Client: How does one small protein hold a surface where acidic and basic side chains sit close together, greasy patches lie between them, and a strand exposes its backbone? That is the problem posed by this site on 6,7-dimethyl-8-ribityllumazine synthase from Candidatus Sysuiplasma superficiale. The binder is a nanobody, and both chains are numbered sequentially as shown.

Target sequence: MPGRTKARAAIVCSEFNEEITSRMFSRATERCRENGMAVTATCIVPGAFDIPLFLDLLLSRRDVDCAITLGAIVKGDTDHDSVIAREVASSVVGLSLKHGKPVALGISGPGMTWEQASDRAEEYAVRAADAAMKMTLTLRKMRRARRRNAE

Starting binder: QVQLVESGGGLVQAGGSLRLSCAASGRTTIMLVLGWFRQAPGKEREFVAAIIAASGETYYADSVKGRFTISRDNAKNTVYLQMNSLKPEDTAVYYCAAFEAFIAGDVSADDADYWGQGTQVTVSS

In silico complex, binder last:
Amino acid sequence: MPGRTKARAAIVCSEFNEEITSRMFSRATERCRENGMAVTATCIVPGAFDIPLFLDLLLSRRDVDCAITLGAIVKGDTDHDSVIAREVASSVVGLSLKHGKPVALGISGPGMTWEQASDRAEEYAVRAADAAMKMTLTLRKMRRARRRNAE
Amino acid sequence: QVQLVESGGGLVQAGGSLRLSCAASGRTTIMLVLGWFRQAPGKEREFVAAIIAASGETYYADSVKGRFTISRDNAKNTVYLQMNSLKPEDTAVYYCAAFEAFIAGDVSADDADYWGQGTQVTVSS
């Protein structure tokens, strides 16, 4: 709910490809502030594969309404880039459903070159921050409607 | 890997002002939350203020709200604590701290990953 109760976001950000992900972090947090979202938790992790563990912990908190995940999986970083990207995305969706809280996926790749990921870093970050806000507001609206229908 | 160096402490009369600086070096601080703690003689280290370096969003302990302002200059990798309307109770060693993981409603000194050496602030009556 804008105005009286800010959406409270947690950000979990990978430091792998830090030159890219630091720009994503900076732009996402700036965008949250522009949107009137409070960033109530931040957590920097070694790589994208490490995001789900800390995401689960932060989503369990009563003072977290949504989360934003940030990372960059560049083509050729490992032999299993595609596997990492799929597993992380699947886990993020699963955690969103488990906790009933929106989670925005701001993890680029796996099929991007370093230059492509770098060029789109801020774009991905802004879209993730905006999606987190929109999903939170939509969820609040849908929950009010569900309560009315159950009466 | 992150070094934090405080400056600006000193002796000031009650009602006066001081500005503390914390210069960060080693790695970029843009992904960190930076903050200040203080420790008075015989007391535990207590949270004073924090700032998300990237966005400028700030957090304050109730005891300093309205009197202290935290700010940053990302180009200089420096965080400032402007302390106004100082009281003798503000006398302490002030420490700069940095967090790789930060939870705004649950701040403890044990959560900080990097610390400065501290700067003494003494407020005389």
């Amino acid at each position: 709910m804008p105005g009286r109760t800010k959406a409270r976001a947690a950000i979990v950000c990978s430091e792998f490809n830090e030159e890219i992900t630091s720009r994503m972090f900076s732009r996402a947090t700036e965008r949250c502030r522009e949107n009137g979202m409070a960033v109530t938790a931040t957590c920097i992790v070694p790589g994208a594969f490490d995001i789900p563990l800390f995401l689960d912990l932060l989503l369990s908190r009563r003072d977290v309404d949504c989360a934003i995940t940030l990372g960059a999986i560049v083509k050729g970083d490992t032999d299993h880039d595609s596997v990492i990207a799929r597993e992380v995305a699947s886990s993020v969706v699963g955690l969103s459903l488990k906790h009933g809280k929106p989670v925005a996926l701001g993890i680029s790749g796996p099929g991007m070159t370093w230059e492509q990921a770098s060029d789109r870093a801020e774009e991905y970050a802004v879209r993730a921050a905006d999606a987190a806000m929109k999903m939170t507001l939509t969820l609040r609206k849908m929950r009010r409607a569900r309560r009315r229908n159950a009466e | 890997q992150v070094q934090l160096v405080e400056s600006g402490g000193g002796l000031v009369q009650a009602g006066g002002s001081l500005r503390l600086s914390c210069a960060a070096s080693g790695r970029t601080t843009i992904m960190l939350v930076l903050g200040w703690f203080r420790q008075a003689p015989g007391k535990e280290r207590e949270f004073v203020a924090a700032i998300i370096a990237a966005s400028g969003e700030t957090y304050y302990a109730d005891s300093v709200k309205g009197r202290f302002t935290i700010s940053r200059d990302n180009a200089k990798n420096t965080v400032y604590l402007q302390m106004n309307s100082l009281k003798p109770e503000d006398t302490a060693v002030y420490y700069c701290a940095a967090f790789e993981a930060f939870i705004a409603g649950d701040v403890s000194a044990d959560d900080a990953d990097y610390w400065g050496q501290g700067t003494q602030v003494t407020v005389s009556s």

Consultant: Everything here, structures and outcomes alike, is a structure prediction model's opinion of the interface; none of it was measured in a laboratory. In the starting model, the binder's Arg27, in the first loop, pairs with target Glu15 and Glu18. Its second loop lies over target helix residues Phe25, Ser26, Thr29 and Arg33. Its third loop runs along the target strand from Ala41 to Ile44, and binder Asp106 pairs with target Arg61.

Client: The first step is Ala54→Asp + Phe102→Gly. Ala54, in the second loop, rests against target Phe25 and Ser26; Phe102, in the third, shares a backbone-to-backbone hydrogen bond with target Thr42. Does this pair leave binding unchanged?

Consultant: No, predicted binding goes down, and by a lot. The model can't place either new residue with confidence. A likely reason is that a charge suits the greasy face of Phe25 poorly while glycine gives up an aromatic side chain, but the two effects can't be separated. The starting design stays the running best.

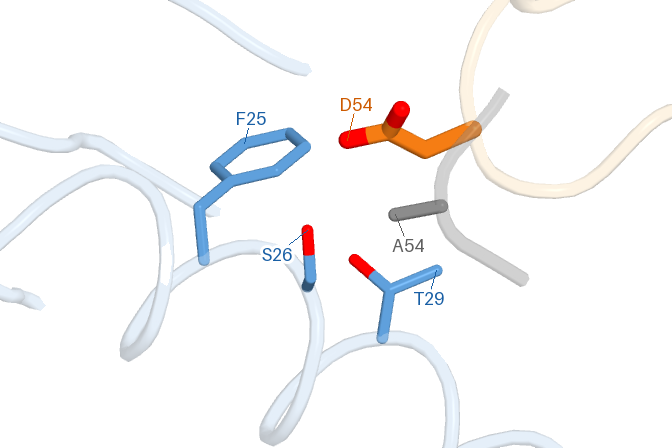
Ala54→Asp in close-up, with the old side chain gray, the new one orange, and target Phe25, Ser26 and Thr29 blue. These views use one predicted model apiece and draw its polar contacts as dashes; some don't hold up in repeat predictions, and the text doesn't count them.

Client: I wonder if you could help me understand the effect of Ala54→His + Tyr59→Met on how well the binder recognises the target. Ala54 has the contacts just described, and Tyr59's side chain hydrogen-bonds to the backbone of target Val39.

Consultant: Predicted recognition suffers badly, and the running best stands. Again neither new residue settles into a reliable position. Histidine is bulkier and more polar than alanine, and methionine can't replace tyrosine's hydrogen bond; either could contribute.

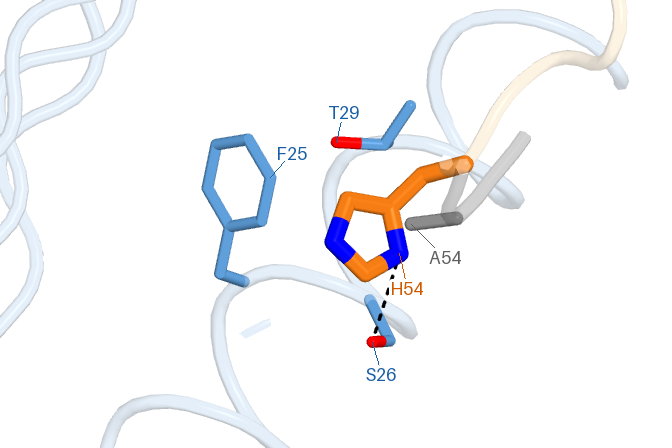
Ala54→His in close-up, with target Phe25, Ser26 and Thr29.

Client: Is binding preserved, improved, or reduced following Val33→Ile + Ser55→Thr? Val33, in the first loop, only grazes target Thr42. Ser55 sits against target Thr29, and its backbone hydrogen-bonds to target Arg33.

Consultant: Reduced, by a large margin in the prediction, so nothing is carried forward. Ile33 still only grazes Thr42. Thr55 keeps Thr29 but loses the backbone bond to Arg33, and neighbouring Gly56 loses its own. The extra bulk at 55 may disturb the loop, though Ile33 can't be cleared of blame.

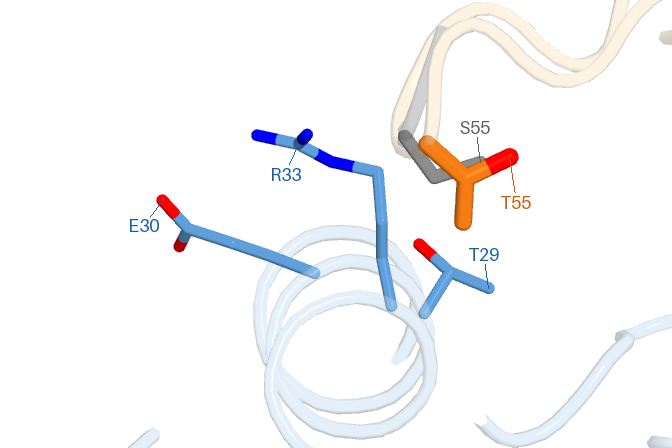
Ser55→Thr in close-up, with target Thr29, Glu30 and Arg33.

Client: Would the Glu57→Leu + Ala104→His variant be a stronger or a weaker candidate? Glu57's side chain hydrogen-bonds to the backbone of target Val39. Ala104 touches target Thr40 and bonds to it backbone to backbone.

Consultant: Weaker, the model expects, and the running best is kept. Leu57 lies against target Arg33 and Val39, while His104 retains both of alanine's contacts with Thr40. The likelier cost is at 57, where a greasy side chain can't form glutamate's hydrogen bond, but the histidine was never tested alone.

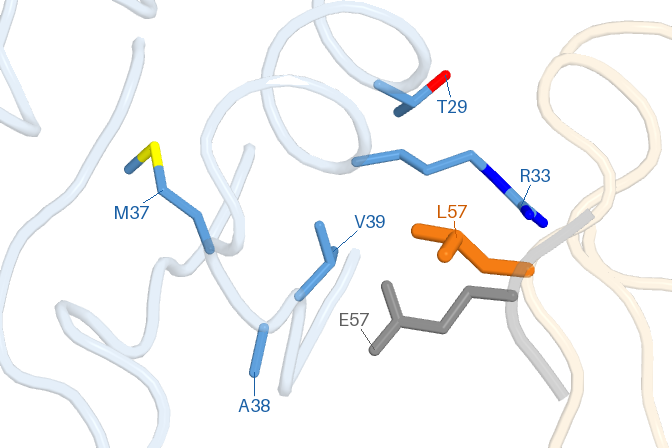
Glu57→Leu in close-up, with target Thr29, Arg33, Met37, Ala38 and Val39.

Client: Does Ala101→Leu + Ile103→Leu leave binding unchanged? Both are in the third loop: Ala101 against target Cys43, Ile103 against target Leu58 and Arg61.

Consultant: No, predicted binding goes up, and this pair becomes the running best. Leu101 still meets Cys43; Leu103 keeps Arg61 but gives up Leu58. Those contacts don't explain the gain. Leucine's larger greasy surface at 101 may help, but the edits came together and share the credit.

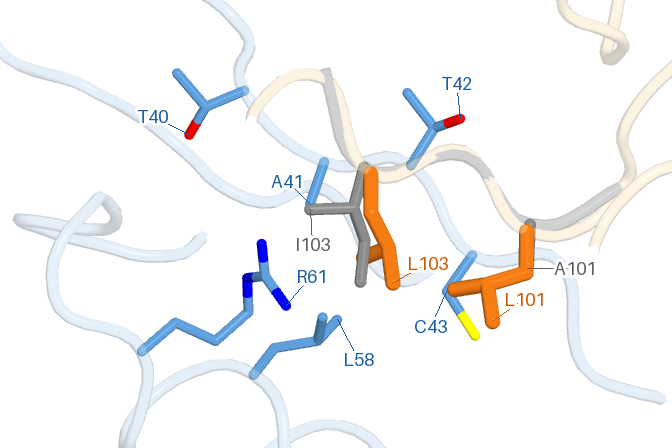
Ala101→Leu and Ile103→Leu in close-up, with target Thr40, Ala41, Thr42, Cys43, Leu58 and Arg61.

Client: On that new background, I'd like to understand what Tyr59→Asn alone does to recognition. Tyr59 still hydrogen-bonds to the backbone of target Val39.

Consultant: Recognition looks essentially the same in the prediction, so the edit isn't adopted. Asn59 makes no lasting contact with the target. The tyrosine's hydrogen bond therefore seems to contribute little here.

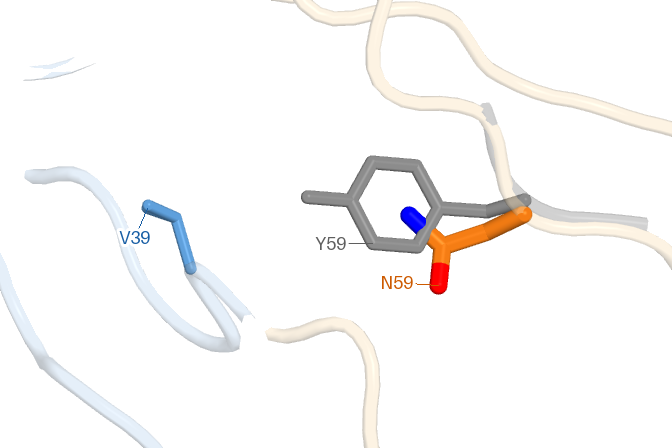
Tyr59→Asn in close-up, with target Val39.

Client: Is binding preserved, improved, or reduced following Val33→Gly + Gly56→Phe? Val33 grazes target Thr42, and Gly56 offers a backbone hydrogen bond to target Arg33.

Consultant: Reduced, according to the model; the running best is unchanged. Gly33 has no lasting contact, and Phe56 lies against Arg33 without the former backbone bond. Aromatic contact may be a poor trade for that bond, although the loss of valine's side chain could also matter.

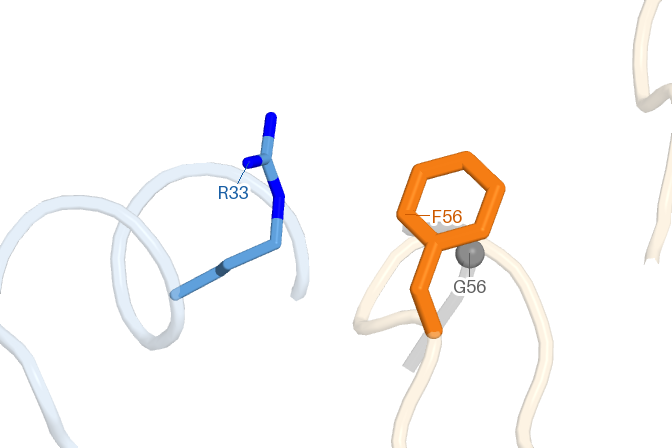
Gly56→Phe in close-up, with target Arg33.

Client: Would Ser55→Gly + Gly105→Ser make a stronger or a weaker candidate? Ser55 touches target Thr29 and bonds through its backbone to Arg33. Gly105, in the third loop, brushes target Thr40, Arg61 and Asp63.

Consultant: Neither; the two are predicted to be equivalent, and the running best stays. Gly55 only skims target Glu30 and Arg33, but Ser105 gains hydrogen bonds to Arg61 and Asp63. Elsewhere, binder Glu57 gains a salt bridge with target Lys6, while Ala54 leaves Ser26. Gains and losses may simply offset.

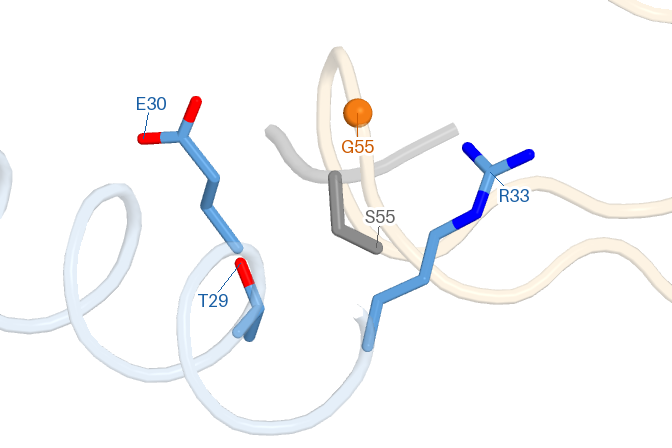
Ser55→Gly in close-up, with target Thr29, Glu30 and Arg33.

Client: Does Met31→Ile + Glu100→Lys leave binding unchanged? In the running best, Met31, in the first loop, reaches target Cys13, Glu15, Ser22, Phe25 and Ile44. Glu100, in the third, bonds backbone to backbone with Ile44.

Consultant: No, predicted binding goes down sharply, and the edits are dropped. The whole binder shifts. Ile31 loses all of methionine's contacts, Lys100 merely skims Cys43 and Ile44, and the second loop loses its hold on target Val39, Ser26 and Thr29. Isoleucine's shorter, branched side chain may not fill methionine's place, but this pair alone can't say which edit is at fault.

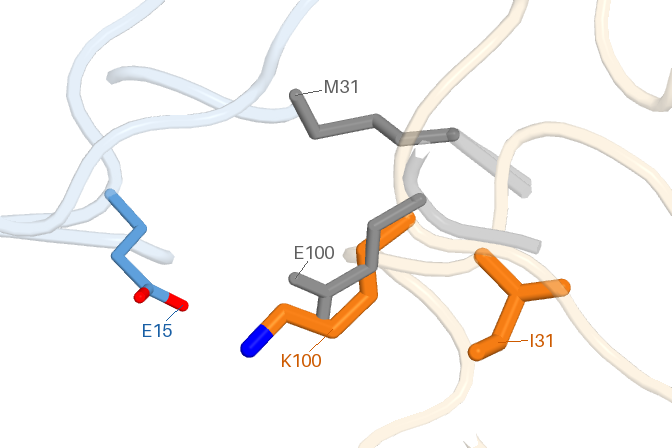
Met31→Ile and Glu100→Lys in close-up, the old binder laid onto the new pose, with target Glu15.

Client: Then take Glu100→Lys by itself, on the same running best. How does it affect recognition?

Consultant: Recognition improves in the prediction, and Lys100 joins the running best. It keeps the backbone bond to Ile44, rests against that residue, and adds a salt bridge with target Glu15. Replacing a negative charge with a positive one beside an acidic residue is a plausible reason. It also implies that the previous step's loss depended on Met31→Ile.

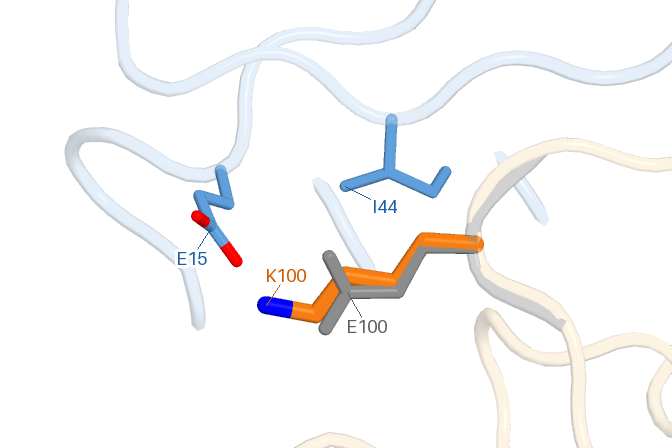
Glu100→Lys in close-up, with target Glu15 and Ile44.

Client: Is binding preserved, improved, or reduced following Arg27→Trp + Asp106→Lys? Arg27 now only skims target Glu18, while Asp106 forms a salt bridge with target Arg61.

Consultant: Reduced, in the model's view, and the running best holds. Trp27 moves against target Glu19, Lys106 finds no lasting partner, and Ala54 loses Phe25. Lysine puts a positive charge near Arg61 where a negative one had paired with it, which probably hurts; the tryptophan's share is unknown.

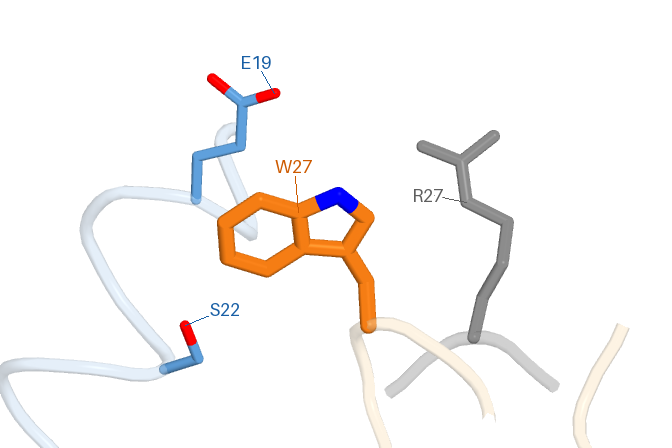
Arg27→Trp in close-up, with target Glu19 and Ser22.

Client: Would the Leu101→Phe variant be stronger or weaker? Leu101 sits against target Cys43.

Consultant: Neither; it is predicted to be equivalent, so leucine stays. Phe101 meets the same Cys43. This spot appears to accept either large greasy side chain, aromatic or not.

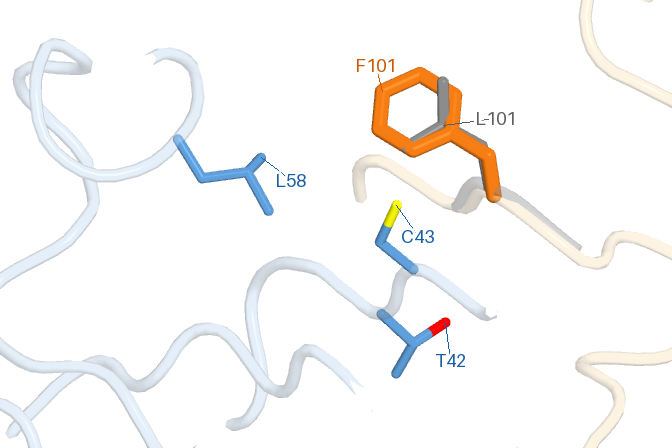
Leu101→Phe in close-up, with target Thr42, Cys43 and Leu58.

Client: Does Glu57→Asp leave binding unchanged? Glu57's side chain still bonds to the backbone of target Val39.

Consultant: Yes, unchanged as far as the model can tell, and the running best keeps glutamate. Asp57 forms a salt bridge with target Arg33 instead, but the bond to Val39 goes, as does Gly56's backbone bond to Arg33. One interaction seems to be exchanged for others of similar worth.

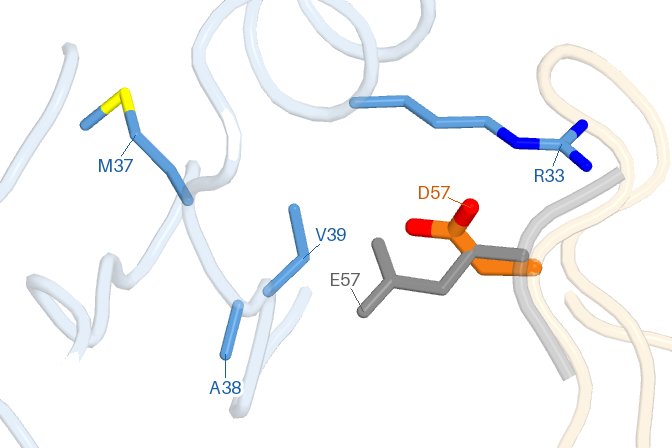
Glu57→Asp in close-up, with target Arg33, Met37, Ala38 and Val39.

Client: What happens to recognition when the same edit is paired with another, as Ile30→Ser + Glu57→Asp? Ile30, in the first loop, lightly touches target Ser22, Phe25 and Ser26.

Consultant: Recognition improves in the prediction, and both edits enter the running best. Ser30 itself has no lasting contact, but its neighbours rearrange: Arg27 meets Glu18, Thr28 meets Ser22, and Thr29 hydrogen-bonds to Glu15, while Met31 leaves Glu15, Ser22 and Phe25. Asp57 again pairs with Arg33. Since Asp57 alone made no difference, the gain seems to need Ser30, alone or in combination. A small polar residue may let the loop settle differently.

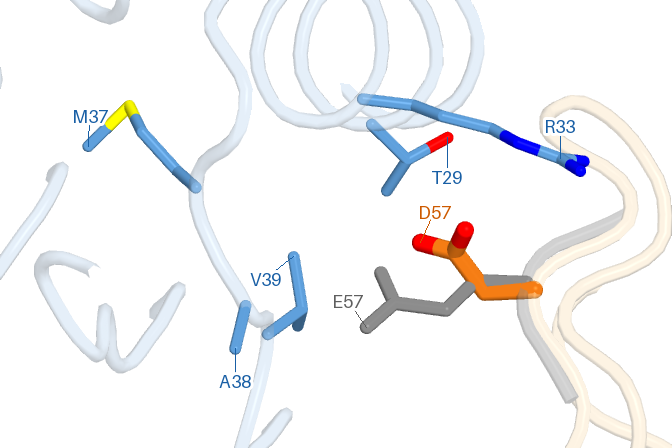
Glu57→Asp in close-up, as made alongside Ile30→Ser, with target Thr29, Arg33, Met37, Ala38 and Val39.

Client: Is binding preserved, improved, or reduced following Lys100→Arg + Gly105→Lys? Lys100 has its salt bridge with target Glu15 and its contacts with Ile44; Gly105 brushes target Asp63.

Consultant: Preserved, in the prediction, with no change to the running best. Arg100 reproduces every lysine contact, as its matching charge would suggest. Lys105 lies against Asp63, yet no overall benefit appears.

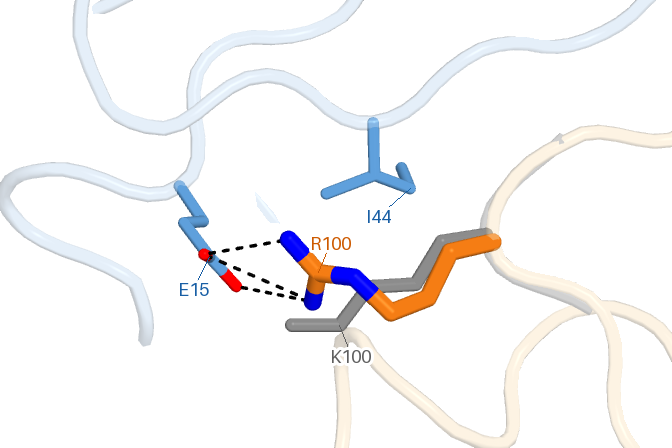
Lys100→Arg in close-up, with target Glu15 and Ile44.

Client: Would Val33→Leu + Ser55→Pro be a stronger or a weaker candidate? In the running best, Val33 now touches target Phe25. Ser55 touches target Thr29, Glu30 and Arg33, and keeps its backbone bond to Arg33.

Consultant: Weaker, by the model's estimate, so the edits are set aside. Leu33 reaches further, to Phe25, Thr42 and Ile44. Pro55 keeps Arg33 but loses Thr29 and Glu30, while Gly56's backbone bond and Asp57's salt bridge, both to Arg33, disappear. Rigid proline may disturb the second loop, outweighing the added greasy contact.

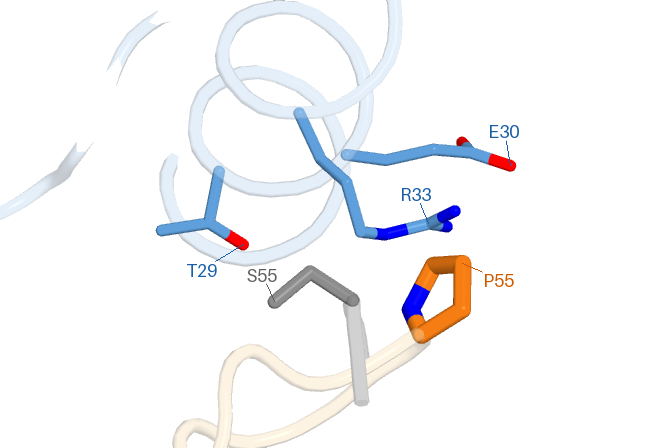
Ser55→Pro in close-up, with target Thr29, Glu30 and Arg33.

Client: Does Val33→Ala + Asp57→Glu leave binding unchanged? Val33 touches target Phe25, and Asp57 pairs with target Arg33.

Consultant: No, predicted binding goes down heavily, and the running best remains. Ala33 is too small to keep a lasting contact. Glu57 returns to the Val39 backbone and gives up Arg33. In the first loop, Arg27's salt bridge and Thr29's hydrogen bond, both to Glu15, vanish. Losing valine's bulk may loosen that loop, but the edits can't be separated.

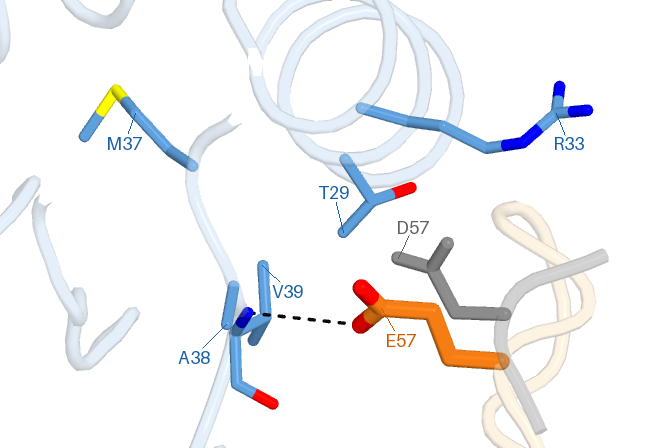
Asp57→Glu in close-up, with target Thr29, Arg33, Met37, Ala38 and Val39.

Client: Which design finishes as the best?

Consultant: The one carrying Ile30→Ser, Glu57→Asp, Glu100→Lys, Ala101→Leu and Ile103→Leu, predicted to be far better than the start.

Final binder: QVQLVESGGGLVQAGGSLRLSCAASGRTTSMLVLGWFRQAPGKEREFVAAIIAASGDTYYADSVKGRFTISRDNAKNTVYLQMNSLKPEDTAVYYCAAFKLFLAGDVSADDADYWGQGTQVTVSS

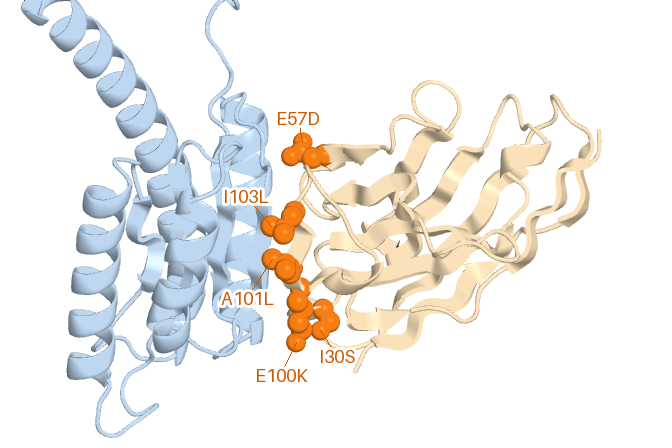
The whole final complex, target pale blue and binder pale orange, with the side chains that differ from the start as orange spheres.

Client: So what does this target want from a binder?

Consultant: The predictions favor matching its charges. Position 100 wants a positive side chain, lysine or arginine, for target Glu15. Arg27 also serves the acidic patch, and Asp106 answers Arg61; replacing those two together is unfavorable. At 57, aspartate or glutamate is acceptable, and leucine is suspect.

Position 101 suits a large greasy side chain, leucine or phenylalanine, beside Cys43. Leu103 arrived with Leu101, so its own value is unclear. Position 33 seems best left as valine, since every replacement came in a losing pair. Met31 is worth keeping, and Ser30 appears to help the first loop settle.

In the second loop, keep 54 small and uncharged, and leave Gly56 alone. At 55, glycine is tolerated, while threonine and proline are doubtful. Tyr59 can become asparagine at little predicted cost. The third loop's backbone bonds to Thr40, Thr42 and Ile44 persist in the final design, so edits there should respect them. Above all, avoid bulk or stiffness that pulls the second loop off Arg33, and like charges facing each other.